Engineer: The target is a UPF0033 domain-containing protein from an uncultured archaeon: MDSSPSLRPDKVVDARGIPCPGPLLRLIDEFKNLAAGDIISVYSTDEGVKVDCRAWARKSGNEFLGDFEREGYYEVAVKKIAGEM

The starting binder is a nanobody, numbered sequentially along its chain: QVQLQESGGGLVQPGGSLRLSCSASGSTSGIVVMGWYRQALGKQRELVANISIGFATRYIDSVKGRFTISRDNAKNMVYLQMNSLKPEDTAVYFCNAIVIVDYIGYRTENYWGQGTQVTVSS

The two are predicted to dock like this:
Amino acid sequence: MDSSPSLRPDKVVDARGIPCPGPLLRLIDEFKNLAAGDIISVYSTDEGVKVDCRAWARKSGNEFLGDFEREGYYEVAVKKIAGEM
Amino acid sequence: QVQLQESGGGLVQPGGSLRLSCSASGSTSGIVVMGWYRQALGKQRELVANISIGFATRYIDSVKGRFTISRDNAKNMVYLQMNSLKPEDTAVYFCNAIVIVDYIGYRTENYWGQGTQVTVSS
């Protein structure tokens, strides 16, 4: 299954033109504004966004939903999970 | 809090090599980026290279092909292998870490080492 499903992000961060790790840092900065269960997407032209967001989601206990190739950029989506506290 | 300690600076002739090391200690689980900056006399501090939690690397153009940044997450170490050194690489080199310091506000802070001098001179 390779579709770009009906991804309905609650927030989109446009980080195209910004080199890594800038896209990840912008995603993290926005995370404070998300509620548990919210989905955030990052748009980036640096393919490093894929490994950065996957690694950070894993380390932070959040869910990496996938990376999607768009026309001229990548979209990466992470779902905020309630913390282990 | 994160403490950063650099080592490996020194005096070297043009064309020589140095390897800088940076050890991170303290509350290191929040580190998302580590890197190296440098500041030459009379200039602003500039990025040299950084490496992300996902091991993506970035270099300024003047060091590409000559410098290599690497990271050992198990040891919280970052290294800068500096080859084919030139006089214009002379600067104080600072280790940097970008750290998430709380998980409610997702606030990030920069932490810096004290710097290590690299001098490239005949």
């Amino acid at each position: 299954m390779d579709s770009s499903p009906s991804l309905r992000p609650d927030k989109v961060v446009d980080a195209r033109g910004i080199p890594c790790p800038g896209p990840l840092l912008r995603l993290i900065d926005e995370f404070k504004n998300l509620a548990a269960g919210d989905i955030i997407s990052v748009y980036s032209t640096d393919e490093g966004v894929k490994v950065d967001c996957r690694a950070w989601a894993r380390k932070s206990g959040n869910e990496f939903l996938g990376d999607f190739e768009r026309e001229g950029y990548y979209e990466v989506a992470v779902k905020k999970i309630a913390g282990e506290m | 809090q994160v403490q950063l300690q650099e080592s490996g600076g020194g005096l070297v002739q043009p064309g020589g090599s140095l390897r800088l090391s940076c050890s991170a200690s303290g509350s290191t689980s929040g580190i998302v980026v580590m890197g190296w900056y440098r500041q030459a006399l009379g200039k602003q501090r500039e990025l040299v290279a950084n490496i992300s939690i996902g091991f993506a690397t970035r270099y300024i153009d003047s060091v590409k092909g000559r410098f290599t940044i690497s990271r050992d997450n198990a040891k919280n170490m970052v290294y800068l292998q500096m080859n084919s050194l030139k006089p214009e690489d002379t600067a104080v080199y600072f280790c940097n870490a970008i750290v998430i310091v709380d998980y409610i506000g997702y606030r990030t802070e920069n932490y810096w080492g004290q710097g290590t001098q690299v001098t490239v001179s005949s």

Where does it sit?

Analyst: On a mostly helical face. The binder's V33, in CDR1, rests on target P21 and L25. In CDR2, N50 touches P21, S52 hydrogen-bonds to D52, I53 lies against A55, W56 and K59, and R58 meets P19. In CDR3, I98 touches L25, I100 meets I28 and W56, and Y106 covers F31, K32 and W56. All structures and binding outcomes here are predicted from models of the complex, not measured.

Engineer: Take I53R, replacing the binder's isoleucine against target A55, W56 and K59. Does the mutant attach better?

Analyst: No, it is predicted to attach far less well, and no reliable pose emerges. Arginine probably suits neither the nonpolar patch nor the positive charge of K59.

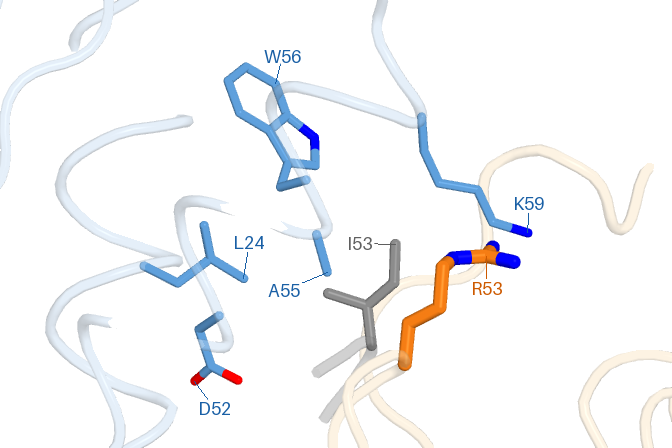
I53R laid onto the earlier design's pose near target A55, W56 and K59, with the old side chain gray, the new one orange and target residues blue. The close-ups each come from a single predicted structure, whose polar contacts are dashed; only those that persist from model to model count as bonds in the text.

Engineer: Y106D replaces the CDR3 ring covering target F31, K32 and W56. Is it worse than the starting design?

Analyst: Yes, it is predicted to be worse, and its placement is uncertain. A short, charged aspartate is presumably a poor cover for aromatic residues.

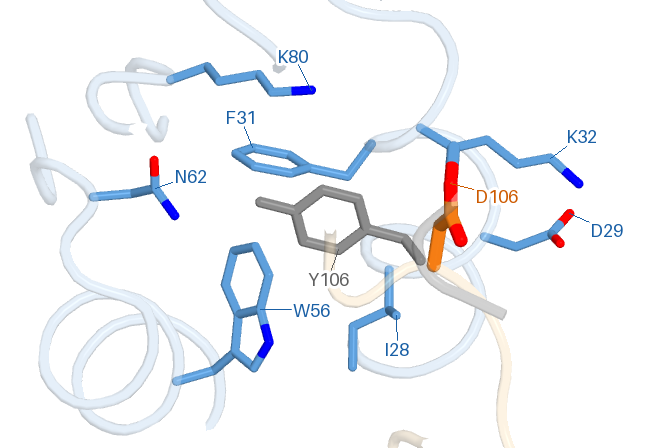
Y106D with target F31, K32 and W56.

Engineer: V33I lengthens the binder's valine on target P21 and L25. How does that alter the interaction?

Analyst: The predicted interaction is diminished. Isoleucine touches the same two residues, while the binder's N50 loses P21. The added carbon may disturb the fit without reaching anything new.

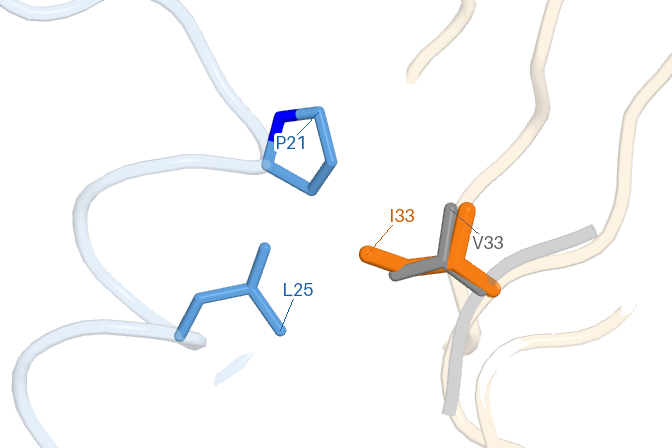
V33I with target P21 and L25.

Engineer: V33F puts a ring in place of that same valine on P21 and L25. Does binding get worse or better?

Analyst: Better, in the model. F33 reaches target C20, P21, L24 and D52. The binder's A56 gains V51, and its R58 moves from P19 to C20 and G48, though N50 loses P21. The ring likely fills space that valine leaves empty. This becomes the best design so far.

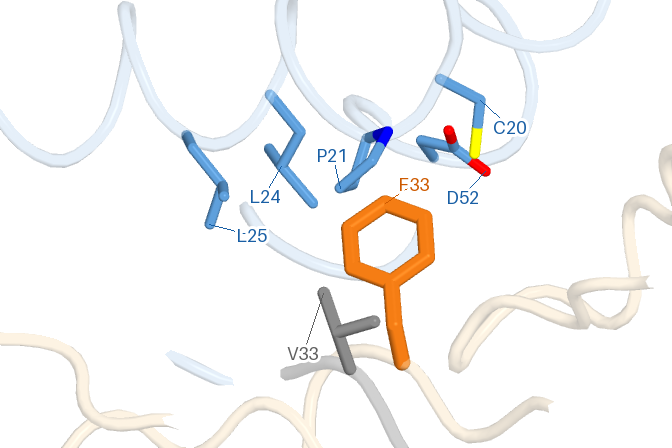
V33F with target C20, P21, L24, L25 and D52.

Engineer: On that design, F55G removes a CDR2 ring with no steady target contact. Does the binder attach better?

Analyst: Yes, it is expected to attach better, and the swap is kept. G55 only grazes target V51, and the binder's T108 picks up L25. Those contacts explain little; glycine may let the loop settle more comfortably.

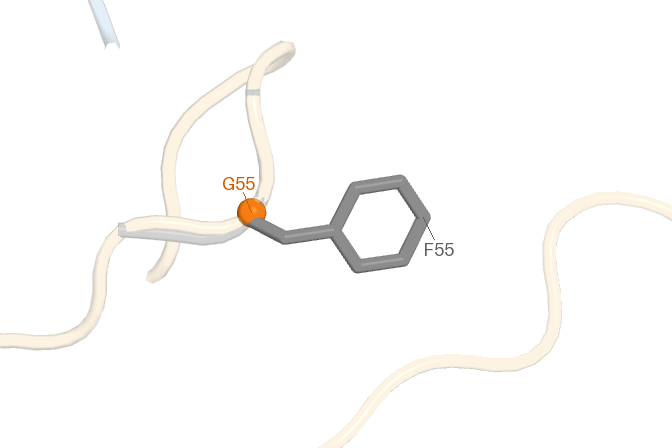
F55G, with no target residue close enough to be drawn.

Engineer: I53W enlarges the binder residue now resting on target A55 and W56. Is it worse than the best design so far?

Analyst: Yes, far worse by prediction. Tryptophan touches only K59, and target I28 trades the binder's Y106 for T108. The ring probably cannot sit where isoleucine does.

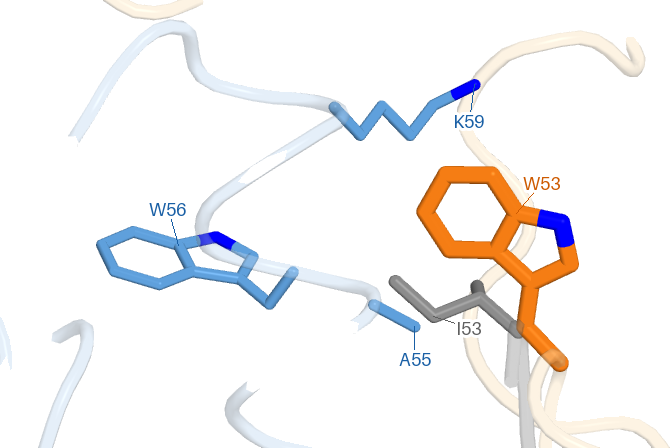
I53W with target A55, W56 and K59.

Engineer: F33Y adds a hydroxyl to the binder's ring on target C20, P21, L24 and D52. What happens to the interaction?

Analyst: It is greatly diminished in the model. Y33 lies on C20, P21, L24 and L25 and hydrogen-bonds to D52. But the binder's R58 loses G48 and its salt bridge to D52, and A56 loses V51. The hydroxyl may compete for D52 and displace CDR2, so a new hydrogen bond need not be a gain.

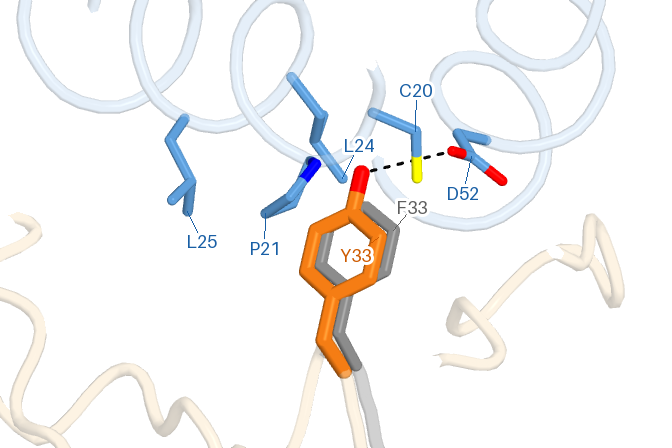
F33Y with target C20, P21, L24, L25 and D52.

Engineer: R58F replaces the CDR2 arginine that touches target C20 and G48 and forms salt bridges with D46 and D52. Worse or better?

Analyst: Much worse, the prediction says. F58 rests on P19 and C20, without the salt bridges. The binder's F33 gains L25 and N50 gains C20, while A56 loses V51 and T108 loses L25. Phenylalanine apparently fails to make up for what arginine supplies.

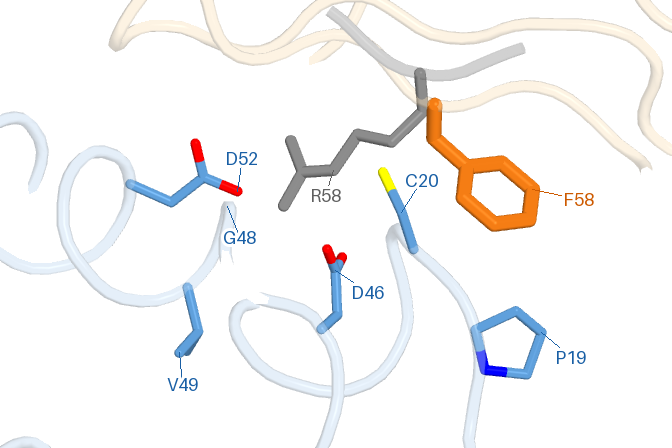
R58F with target P19, C20, D46 and D52.

Engineer: S52G removes the binder's serine that hydrogen-bonds to target D52. Does this mutant attach better?

Analyst: Yes, its predicted attachment is better. G52 hardly contacts D52, but the binder's G54 now hydrogen-bonds to it through the backbone, and I53 leans on it. F33 trades D52 for L25, and A56 loses V51. Removing the side chain probably lets the loop itself approach the aspartate. The best design so far now carries V33F, F55G and S52G.

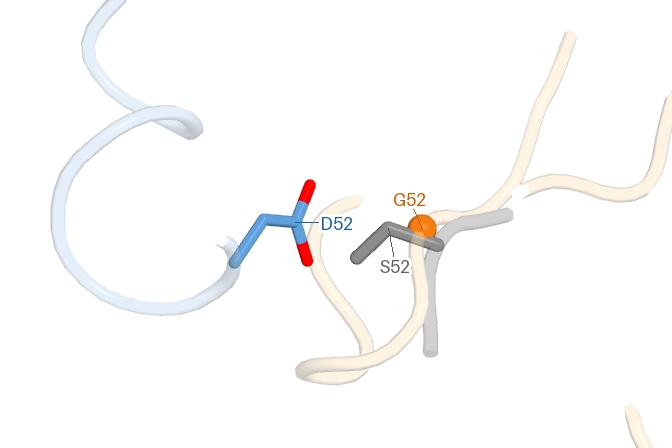
S52G with target D52.

Engineer: Y106G strips away the binder's ring on target I28, F31, K32 and W56. Is that worse?

Analyst: Yes, it is computed to be worse. Glycine merely brushes I28, D29 and K32, and the binder's F33 loses L25. Leaving F31 and W56 without the ring is the likely cost.

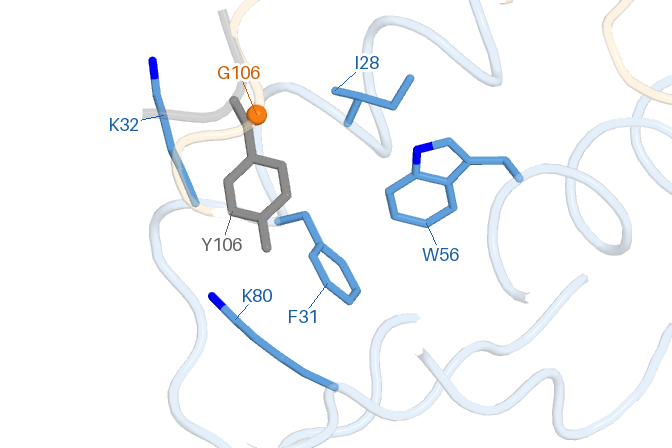
Y106G with target I28, F31, K32 and W56.

Engineer: R58W puts tryptophan in place of the binder's arginine on target C20, G48, D46 and D52. How does the interaction change?

Analyst: The predicted interaction is essentially unaltered, and arginine stays. W58 lies on P19 and C20, and the binder's N50 gains C20. The salt bridges are therefore not indispensable. Tryptophan's broader ring may compensate where phenylalanine cannot, but both touch the same residues, and this design also has S52G, so the difference remains unexplained.

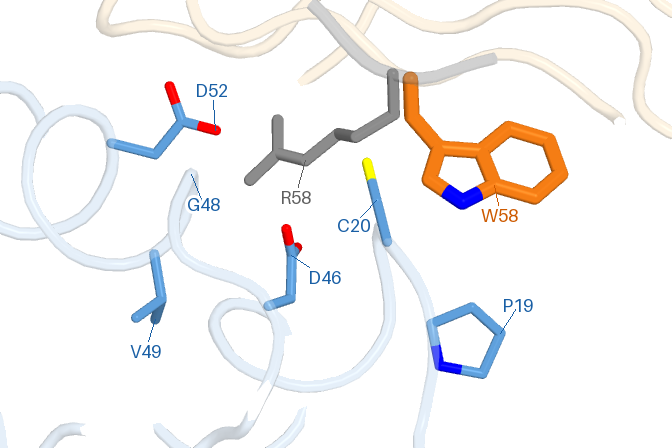
R58W with target P19, C20, D46 and D52.

Engineer: I53H replaces the binder's isoleucine, now against target D52, A55, W56 and K59. Does binding get worse or better?

Analyst: Far worse, as modelled. Histidine keeps only K59. The binder's G54 loses its bond to D52, F33 shifts from L25 to D52, and A56 from G48 to V51. A polar ring seems to fit poorly and unsettle the loop.

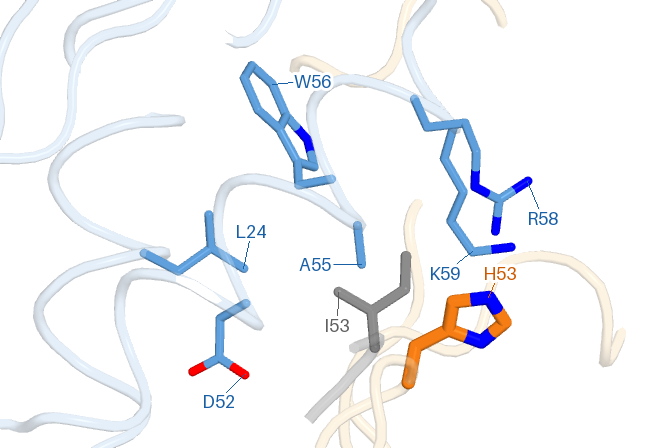
I53H with target D52, A55, W56 and K59.

Engineer: S29N changes a CDR1 serine whose backbone hydrogen-bonds to target K59. Does the binder attach better?

Analyst: No, it is predicted to attach about as before, so serine stays. N29 makes the same backbone bond, which presumably depends little on the side chain.

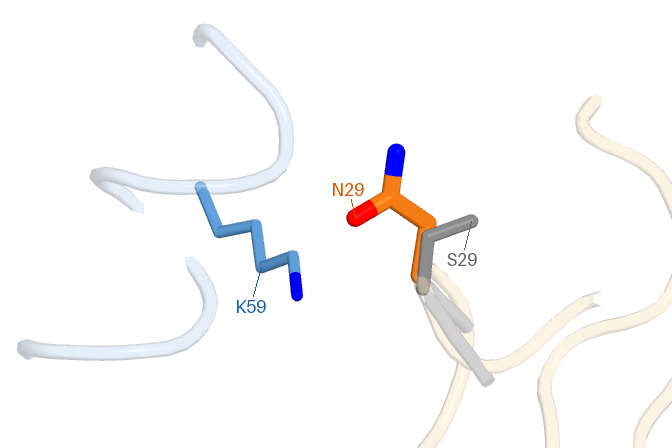
S29N with target K59.

Engineer: Y106H puts a smaller ring where the binder's tyrosine meets target I28, F31, K32 and W56. Is it worse than the best design so far?

Analyst: Yes, the model has it worse. Histidine holds F31 and K32 but misses I28 and W56, and the binder's F33 loses L25. It seems too small or polar to span the patch.

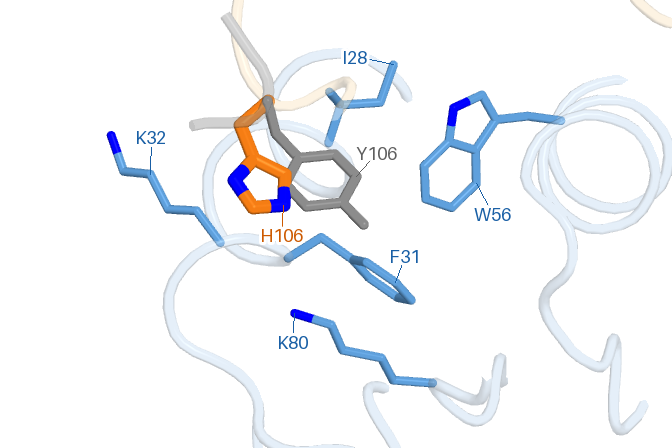
Y106H with target I28, F31, K32 and W56.

Engineer: G54L adds a side chain to the CDR2 glycine whose backbone bonds to target D52. What does that do to the interaction?

Analyst: The predicted interaction is sharply diminished, with no dependable pose. Leucine may crowd the target helix or disfavor a backbone shape that glycine adopts easily.

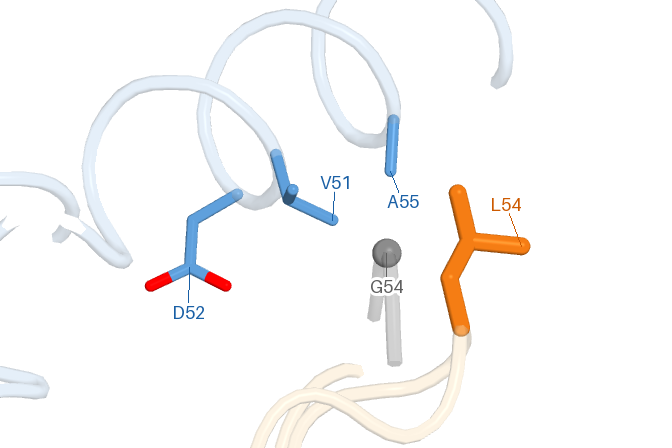
G54L with target V51, D52 and A55.

Engineer: V32S replaces a CDR1 valine that only skims target L25, I28 and W56. Worse or better?

Analyst: Much worse, according to the prediction. Serine just brushes K59. The binder's S29 loses its bond to K59, and F33 gives up C20 and L25 for D52. Its D102 gains a hydrogen bond to W56 and T108 gains I28, evidently without compensating. Valine may brace the loop that positions F33.

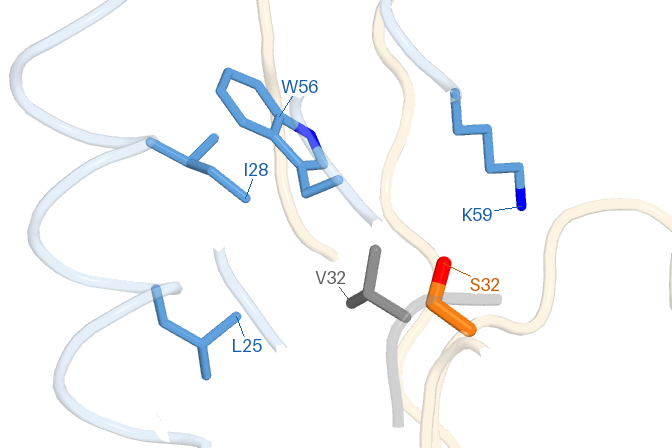
V32S with target L25, I28, W56 and K59.

Engineer: I53L puts an isomer in place of the binder's isoleucine on target D52, A55, W56 and K59. Does it attach better?

Analyst: No, it is expected to attach far less well. Leucine keeps A55, W56 and K59 and loses only D52, which hardly explains so large a drop. Isoleucine's branch next to the backbone may matter for fit or loop shape.

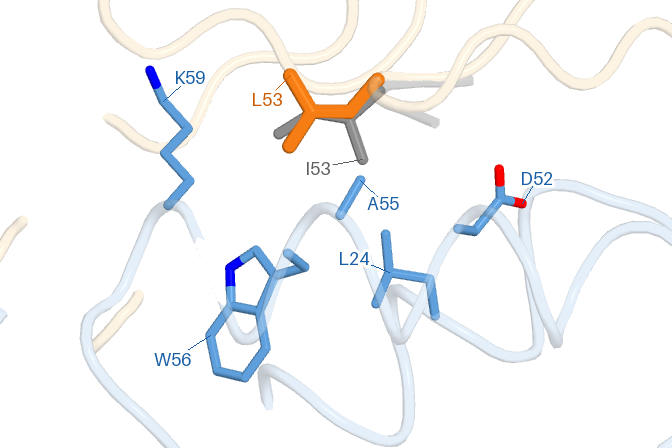
I53L with target D52, A55, W56 and K59.

Engineer: S29Q lengthens the binder's serine with the backbone bond to target K59. Is it worse?

Analyst: No, it is predicted to be equivalent, and the swap is not kept. Glutamine also hydrogen-bonds to K59, suggesting that this position tolerates various polar side chains.

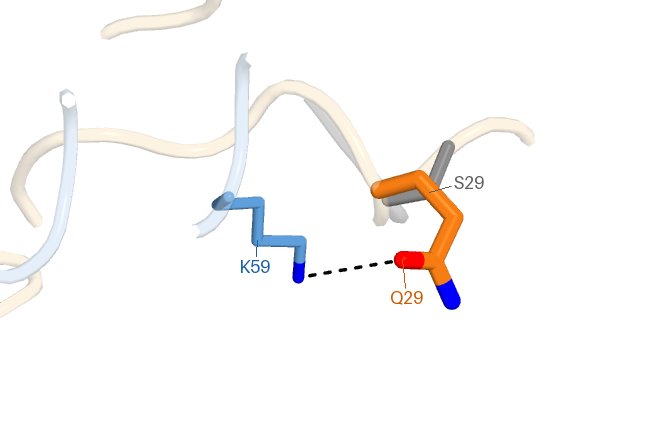
S29Q with target K59.

Engineer: Which design is best overall?

Analyst: The one with V33F, S52G and F55G, predicted to bind far better than the start, with a confidently modelled interface: QVQLQESGGGLVQPGGSLRLSCSASGSTSGIVFMGWYRQALGKQRELVANIGIGGATRYIDSVKGRFTISRDNAKNMVYLQMNSLKPEDTAVYFCNAIVIVDYIGYRTENYWGQGTQVTVSS

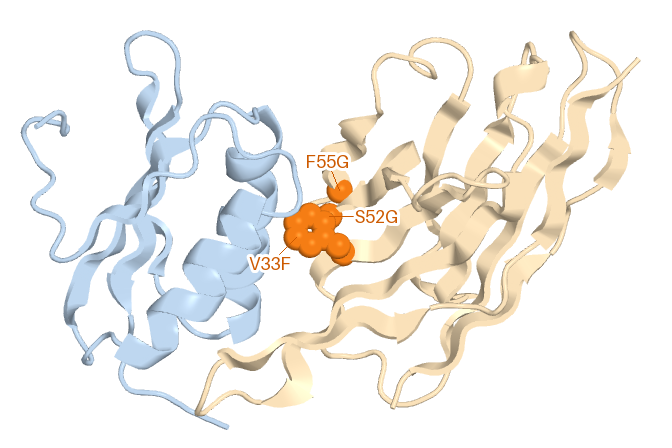
The whole final complex, with the target pale blue, the binder pale orange and side chains that differ from the start as orange spheres.

Engineer: What does this target want from a binder?

Analyst: The predictions favor closely fitted nonpolar side chains on its helices. That means phenylalanine at binder position 33 over target C20, P21, L24 and L25, isoleucine at 53 against A55, W56 and K59, and tyrosine at 106 across I28, F31, K32 and W56. The binder's V32 seems to support this arrangement. Its I98 and I100 add packing, though neither is varied.

Near target D52, they favor glycines at binder positions 52, 54 and 55, with the backbones of the latter two bonding to the aspartate. Binder position 58 takes arginine, pairing with D46 and D52, or about equally tryptophan, and 29 accepts serine, asparagine or glutamine.

They disfavor tyrosine or isoleucine at 33, serine at 32, leucine at 54, phenylalanine at 58, smaller residues at 106, and every replacement tried at 53, even leucine.